Side-chain changes in an antibody Fv directed at a TY-Chap domain

The target was the TY-Chap central domain-containing protein of Fimbriimonas ginsengisoli.

Target sequence: MMTKGEIYTTYLLDEGYRPKTDEDGDIVFKYEGMTYILFVAEKDPEYFRLAKFLDAEGCDQTAAMVTCNDVNRQYKAAKATWKNDTIVVSVELFFGEISQFIPVFPRLLDIVDQVSREISDKLGN

Starting Fv, numbered sequentially along each chain: VH: QVQLVQSGAEVRKPGASVKVSCKASGDDFSKSYISWVRQAPGQGLEWMGSIFQGRRDLAYAQKFQGRVTITADESTSTAYMELSSLRSEDTAIYYCARSEYKKFGYDSWGKGTLVTVSS VL: DIQMTQSPSTLSASIGDRVTITCRASEGIFIILAWYQQKPGKAPKLLIYKASTLQSGAPSRFSGSGSGTDFTLTISSLQPDDFATYYCQQDTPWSVTFGGGTKLEIK

Predicted structure:
Amino acid sequence: MMTKGEIYTTYLLDEGYRPKTDEDGDIVFKYEGMTYILFVAEKDPEYFRLAKFLDAEGCDQTAAMVTCNDVNRQYKAAKATWKNDTIVVSVELFFGEISQFIPVFPRLLDIVDQVSREISDKLGN
Amino acid sequence: QVQLVQSGAEVRKPGASVKVSCKASGDDFSKSYISWVRQAPGQGLEWMGSIFQGRRDLAYAQKFQGRVTITADESTSTAYMELSSLRSEDTAIYYCARSEYKKFGYDSWGKGTLVTVSS
Amino acid sequence: DIQMTQSPSTLSASIGDRVTITCRASEGIFIILAWYQQKPGKAPKLLIYKASTLQSGAPSRFSGSGSGTDFTLTISSLQPDDFATYYCQQDTPWSVTFGGGTKLEIK
Repeated sequence: MMTKGEIYTTYLLDEGYRPKTDEDGDIVFKYEGMTYILFVAEKDPEYFRLAKFLDAEGCDQTAAMVTCNDVNRQYKAAKATWKNDTIVVSVELFFGEISQFIPVFPRLLDIVDQVSREISDKLGN
Repeated sequence: QVQLVQSGAEVRKPGASVKVSCKASGDDFSKSYISWVRQAPGQGLEWMGSIFQGRRDLAYAQKFQGRVTITADESTSTAYMELSSLRSEDTAIYYCARSEYKKFGYDSWGKGTLVTVSS
Repeated sequence: DIQMTQSPSTLSASIGDRVTITCRASEGIFIILAWYQQKPGKAPKLLIYKASTLQSGAPSRFSGSGSGTDFTLTISSLQPDDFATYYCQQDTPWSVTFGGGTKLEIK
């Protein structure tokens, strides 16, 4: 029986990503030169979370929160939140069986990438 | 099947730089990781870095960070590795190696480029 | 960086022997491991990838096993052409590490 982390790692490897499990048991990989985290959460078998962390140091808090709200209104499945000079862009979904992420993963990754780029453009970096 | 043709042997003095080329033929360069692996006389294999332009992936071994530059020219299907601030310890055979991006193993290797660093 | 510890460093064996070479990763790498053969004066040659998948053109007497941290390369019946140095390799988005090598010599 494959664990949730093994399912993710096998998929990413088969699709030509170079995944690595970090010290927390989550999976990191690169896409378009940027680092993404696929959170494993083995004890929550239906939960899927893919995220990218943006450095917002030096950004005005009000501007960052407004920008996050704007993208949250515009994109399906995406969530952008500001915390402690960091903006986290994620897609967070539940699947009846975790392997059901596979047919939609390219779209989810593209959504995180697009939202991240829009936030960076709006905040000047 | 990919064939990798490397540039010829180089002799350099300490402090200089060297640039080695690796031309891929017979395959889709845009679907390949091109990696640089060196081997000093009597020693094992040491990865230096990899490039895959199809996904804008570039990585360098920490030991060589700041001294190595890896680039690629897709129009000529050629990857380059430049090593600066050369030392005698950099005397080695420098291989380029290819992995199809969904496979990760290096299934094609160049014949190697001997770089000799001596005073 | 993930350290790859290969053992033994040198192995003497006779033609026909079953040979086992091991590789241990300092942290879990799932099945993201390859094995290479290298003869003097030549580039390495891929034998096994994804821990157990035989590369096209590699002799069927070579097999790989393992997952996580402990991996094994086995030669079921040693042939004269198998006297060489063998390397294991792991791959991550940030670094690639080879084992120190196992030199397989004729007894």

All structures and binding outcomes here were predicted by computation, not measured.

Step 1. VH received R to K at position 56 and F to I at 104, and VL received K to R at 50. R56 lay against target E32, F104 grazed target L13 and R18, and K50 touched target L13 and formed a salt bridge with D14. The predicted binding call was a loss. No reliable pose emerged, so the responsible mutation was unclear.

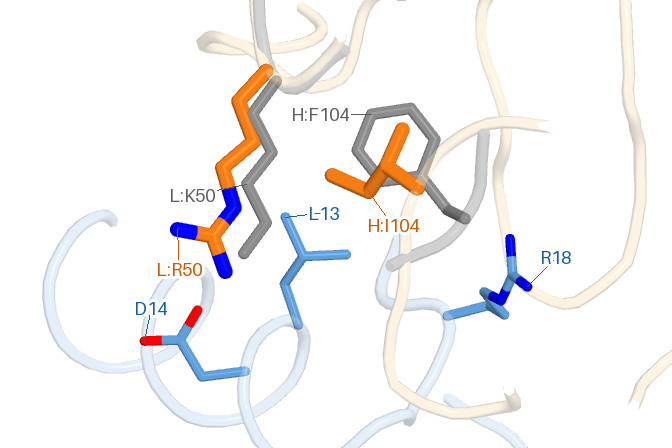
VL K50R and VH F104I are overlaid on the parent pose near target L13, D14 and R18, with old side chains gray, new ones orange and target residues blue. In every panel, a dashed line is a polar contact in that particular model; the text goes by what most predictions agree on, which may be fewer bonds.

Step 2. VL received D to P at position 91 and P to Y at 93. D91 formed a salt bridge with target R18, and P93 rested on target R18 and K30. The variant showed a large loss in predicted affinity and could not be placed confidently. Proline cannot supply the salt bridge, although the bulky tyrosine may also have contributed.

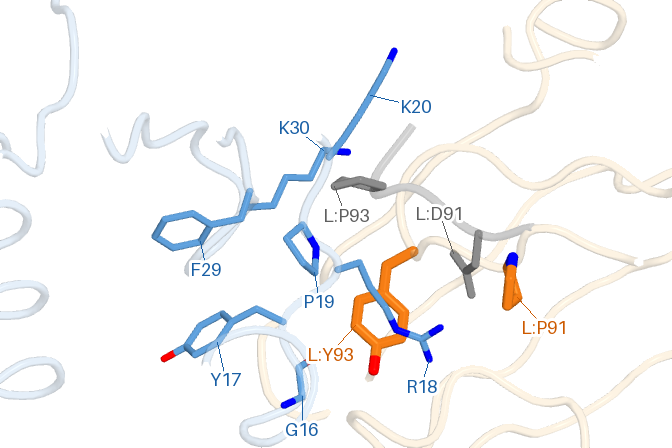
VL D91P and P93Y are overlaid on the parent pose near target R18, K20 and K30.

Step 3. VL received W to I at position 94, where tryptophan covered target K20, V28, K30 and T35. Relative to the parent sequence, this seemed in the model to strongly disfavor complex formation. No dependable pose remained. A small, branched side chain probably could not replace a flat ring lying across the target's strands.

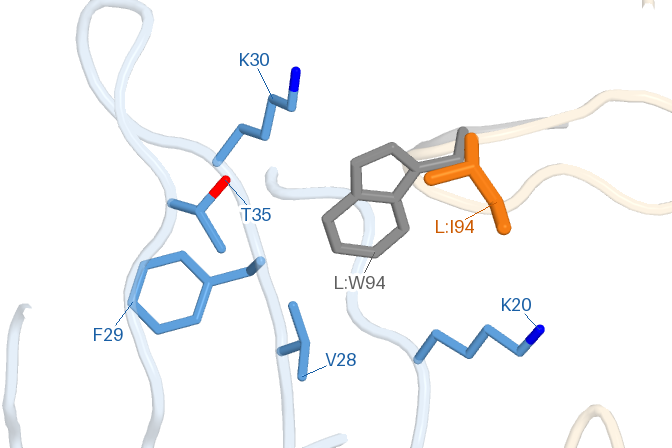
VL W94I is shown with target K20, V28, K30 and T35.

Step 4. VL received I to M at position 32, which sat against target P19. In predicted binding, this was a major setback, and the pose became uncertain. Both residues are hydrophobic, so the compact shape of isoleucine may have mattered.

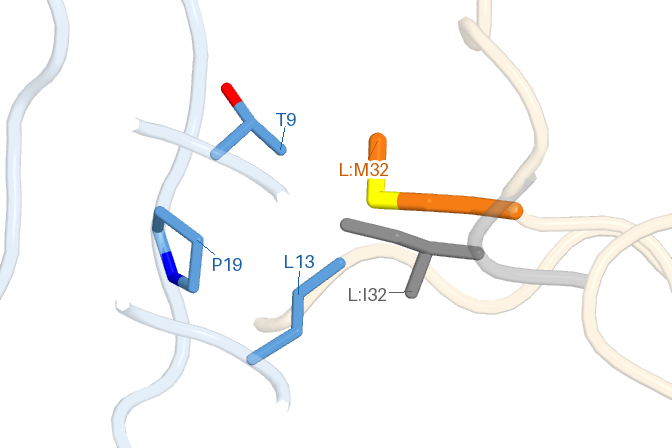
VL I32M is shown with target T9, L13 and P19.

Step 5. VL received D to E at position 91, the salt-bridge partner of target R18. Computed binding was greatly enhanced, and the variant became the parent sequence. E91 kept the salt bridge and also packed against R18, while VH Y33 gained a hydrogen bond to the backbone of target G16. The extra methylene probably let the acid meet the arginine more comfortably, despite a new approach between positively charged VH R56 and target R117.

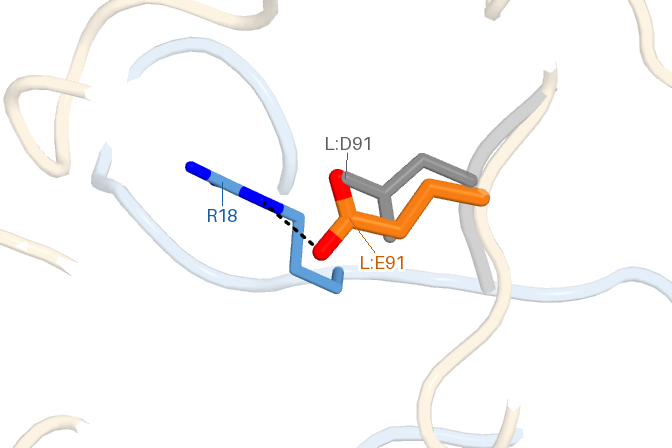
VL D91E is shown with target R18.

Step 6. VH received R to N at position 56 and K to R at 103, and VL received E to Y at 27. R56 paired with target E32 and hydrogen-bonded to G33 near R117, K103 bonded to target R18 through the backbone, and E27 paired with target K20. The predicted verdict was a roughly equivalent binder, and the parent sequence was kept. N56 hydrogen-bonded to E32, R103 made no stable contact, and Y27 lay on target K20 and T21, bonding to the backbone from T21 to E23. These contacts may have offset the lost salt bridges.

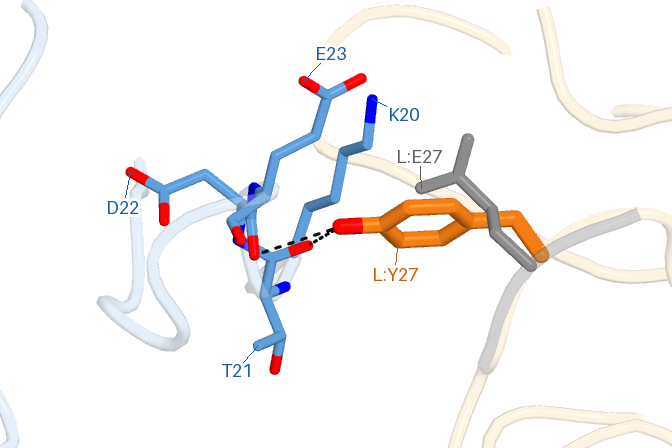
VL E27Y is shown with target K20, T21, D22 and E23.

Step 7. VH received Y to W at position 33, and VL received E to D at 27 and F to H at 30. Y33 contacted target G16 and R18, E27 paired with target K20, and F30 rested on target E6 and T9. The computed call was a large loss, with no convincing pose. A bulkier ring, a shorter acid or a more polar ring could each have been responsible.

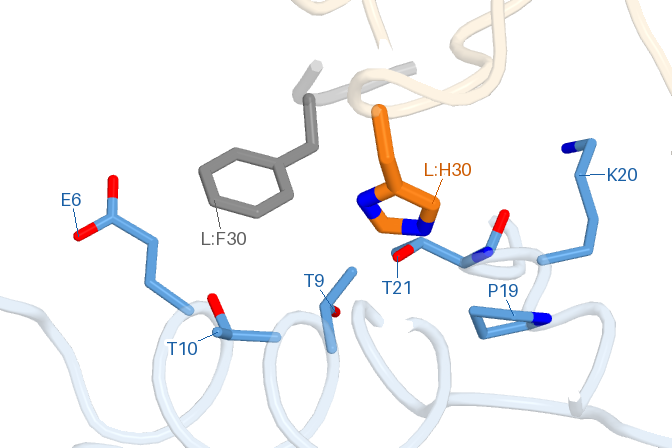
VL F30H is shown with target E6, T9 and P19.

Step 8. VH received Y to D at position 101 and K to R at 102, and VL received P to L at 93. Y101 contacted target E15, G16 and R18, K102 paired with target E15, and P93 touched target R18, P19, K20 and K30. The variant gained predicted affinity and became the parent sequence. D101 hydrogen-bonded to the backbone of target E32, while L93 made only light contact. R102 kept the E15 salt bridge and added a bond to its backbone and packing on target Y17, plausibly through its broader guanidinium group. The pose shifted, bringing VH F52 onto target E32 and G33 and VH R56 onto M34, while VH Y33 lost its hold on G16 and R18. No single mutation could be credited.

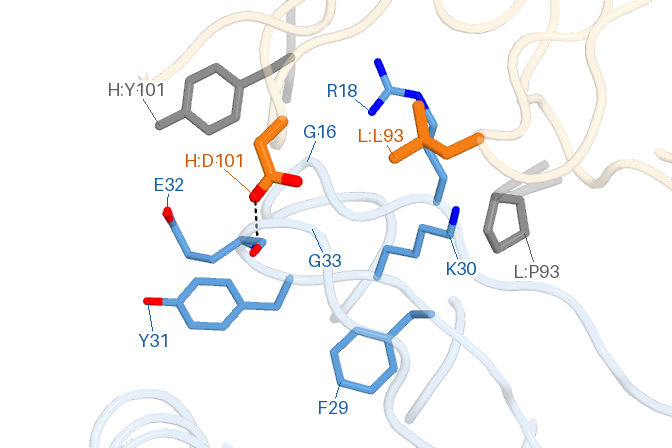
VL P93L and VH Y101D are shown with target G16, R18, K30 and E32.

Step 9. VH received F to I at position 52 and S to N at 99. F52 covered target E32 and G33, and S99 only brushed target R18. The pair was predicted to strongly disfavor complex formation and gave no trustworthy pose. Losing the ring or crowding R18 could have explained this.

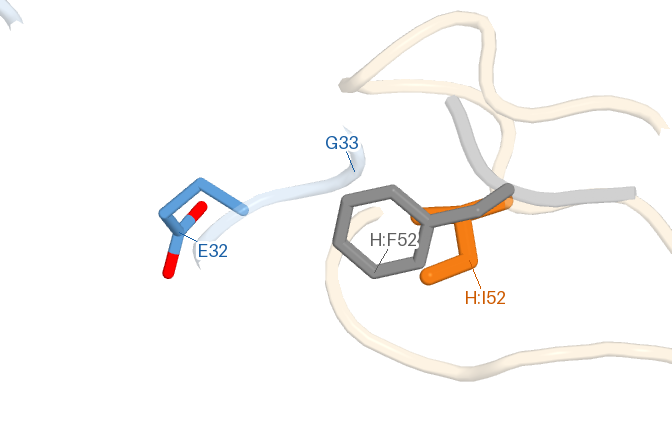
VH F52I is overlaid on the parent pose beside target E32 and G33.

Step 10. VL received T to V at position 92, which made slight contact with target R18. Modelled binding fell far below that of the parent sequence. V92 packed on target K20, but VH F52 left target E32 and G33, and VH R56 lost its bond to the E32 backbone. New contacts by VH D57 and VL K50 apparently did not compensate. Why so small a change disturbed VH was unclear.

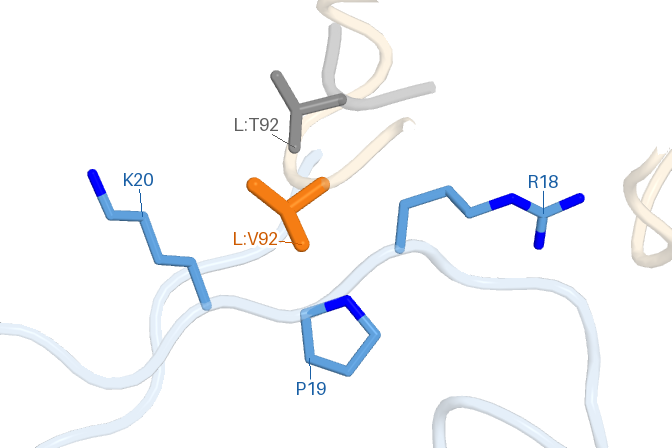
VL T92V is shown with target R18, P19 and K20.

Step 11. VH received F to G at position 52, removing the ring over target E32 and G33. Predicted binding was sharply diminished, and no confident placement was found. Together with step 9, this suggested that the exposed backbone of this target turn favored a broad, flat partner.

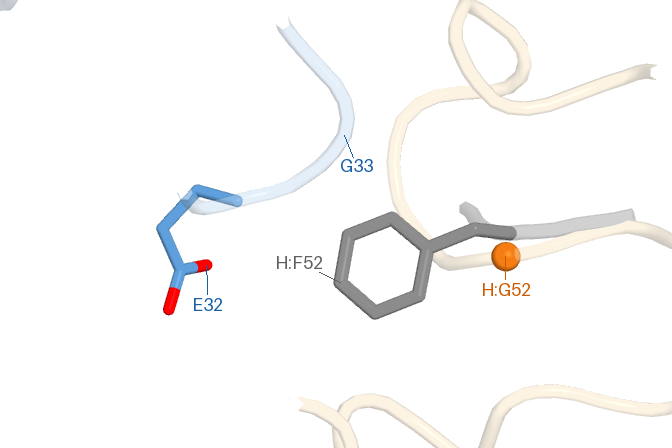
VH F52G is overlaid on the parent pose beside target E32 and G33.

Step 12. VL received T to V at position 92 and W to F at 94. T92 grazed target R18, and W94 lay on target K30. The computed verdict was an improved binder, which became the parent sequence. V92 again packed on target K20, and F94 touched both R18 and K30. Since valine alone had fared badly, F94 made the difference in this background, though it was never tested alone. Its smaller ring may have fitted better while keeping the aromatic face that isoleucine lacked.

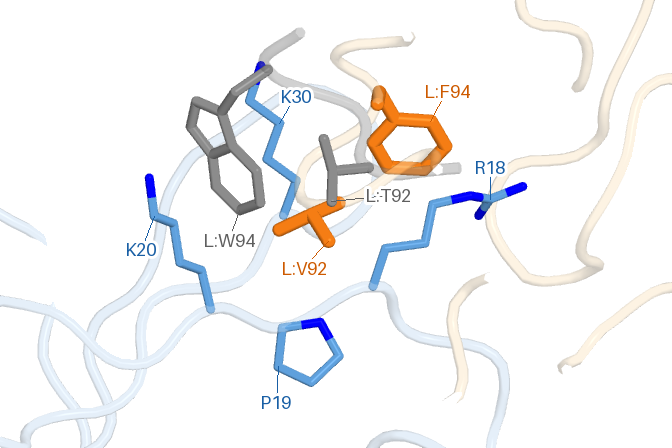
VL T92V and W94F are shown near target R18, K20 and K30, with the old binder overlaid on the new pose.

Step 13. VH received Y to E at position 33, S to Q at 99 and R to I at 102. Y33 lightly touched target K30 and G33, S99 brushed target R18, and R102 engaged target E15 and Y17. The predicted call was a severe loss, without a reliable pose. Removing the E15 salt bridge was a plausible cause, but it was not isolated.

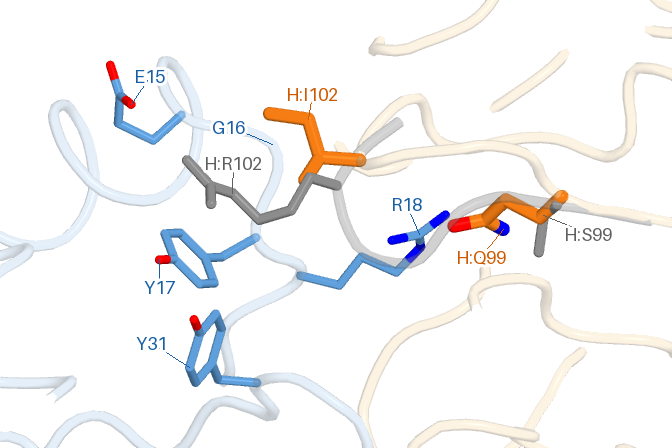
VH S99Q and R102I are overlaid on the parent pose near target E15, Y17 and R18.

Step 14. VH received R to P at position 56 and G to Y at 105. R56 bonded to the backbone of target E32, lay on G33 and M34, and paired with D113 near R117. G105 barely reached target R18. Predicted affinity dropped greatly, and the pose was unresolved. Proline would remove the charge and constrain the loop, while tyrosine might not fit where glycine had been.

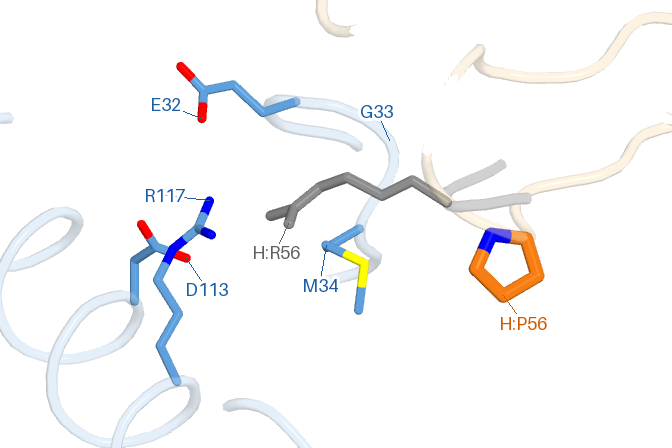
VH R56P is shown with target E32, G33, M34, D113 and R117.

The best design came from step 12. It carried VH Y101D and K102R with VL D91E, T92V, P93L and W94F, and was predicted to bind far better than the start, with a confidently modelled interface.

Final sequence: VH: QVQLVQSGAEVRKPGASVKVSCKASGDDFSKSYISWVRQAPGQGLEWMGSIFQGRRDLAYAQKFQGRVTITADESTSTAYMELSSLRSEDTAIYYCARSEDRKFGYDSWGKGTLVTVSS VL: DIQMTQSPSTLSASIGDRVTITCRASEGIFIILAWYQQKPGKAPKLLIYKASTLQSGAPSRFSGSGSGTDFTLTISSLQPDDFATYYCQQEVLFSVTFGGGTKLEIK

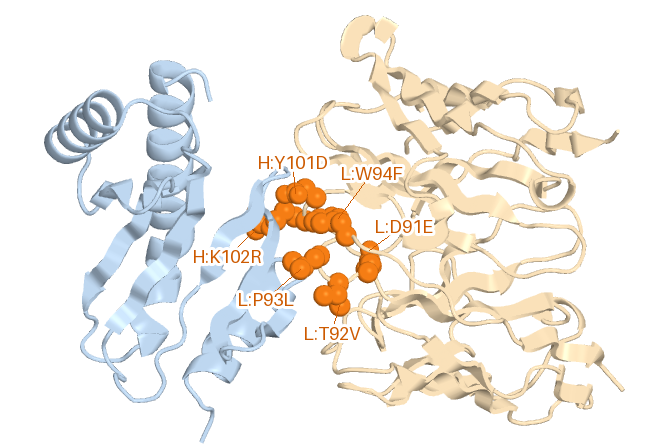
The final complex shows the target in pale blue, the binder in pale orange and the mutated side chains as orange spheres.

The predictions favored a binder built around target R18, with glutamate at VL 91 pairing with it, backbone hydrogen bonds from CDR-H3 and VL L93, and packing from VH F104 and VL F94. Hydrophobic VL F30 and I32 covered the region around target L13 and P19, and an aromatic ring at VH 52 covered target E32 and G33. Complementary charges surrounded these contacts: VH R102, R56 and D57 met target E15, D113 and K30, respectively, and VL E27 met target K20, although VH 56 and VL 27 tolerated joint replacement in an earlier pose.

The predictions argued against losing the ring at VH 52 or VL 94, placing methionine at VL 32, or introducing valine at VL 92 without phenylalanine at 94. Proline at VL 91 or VH 56 and larger residues at VH 99 or 105 were also suspect, though each was tested only alongside other mutations.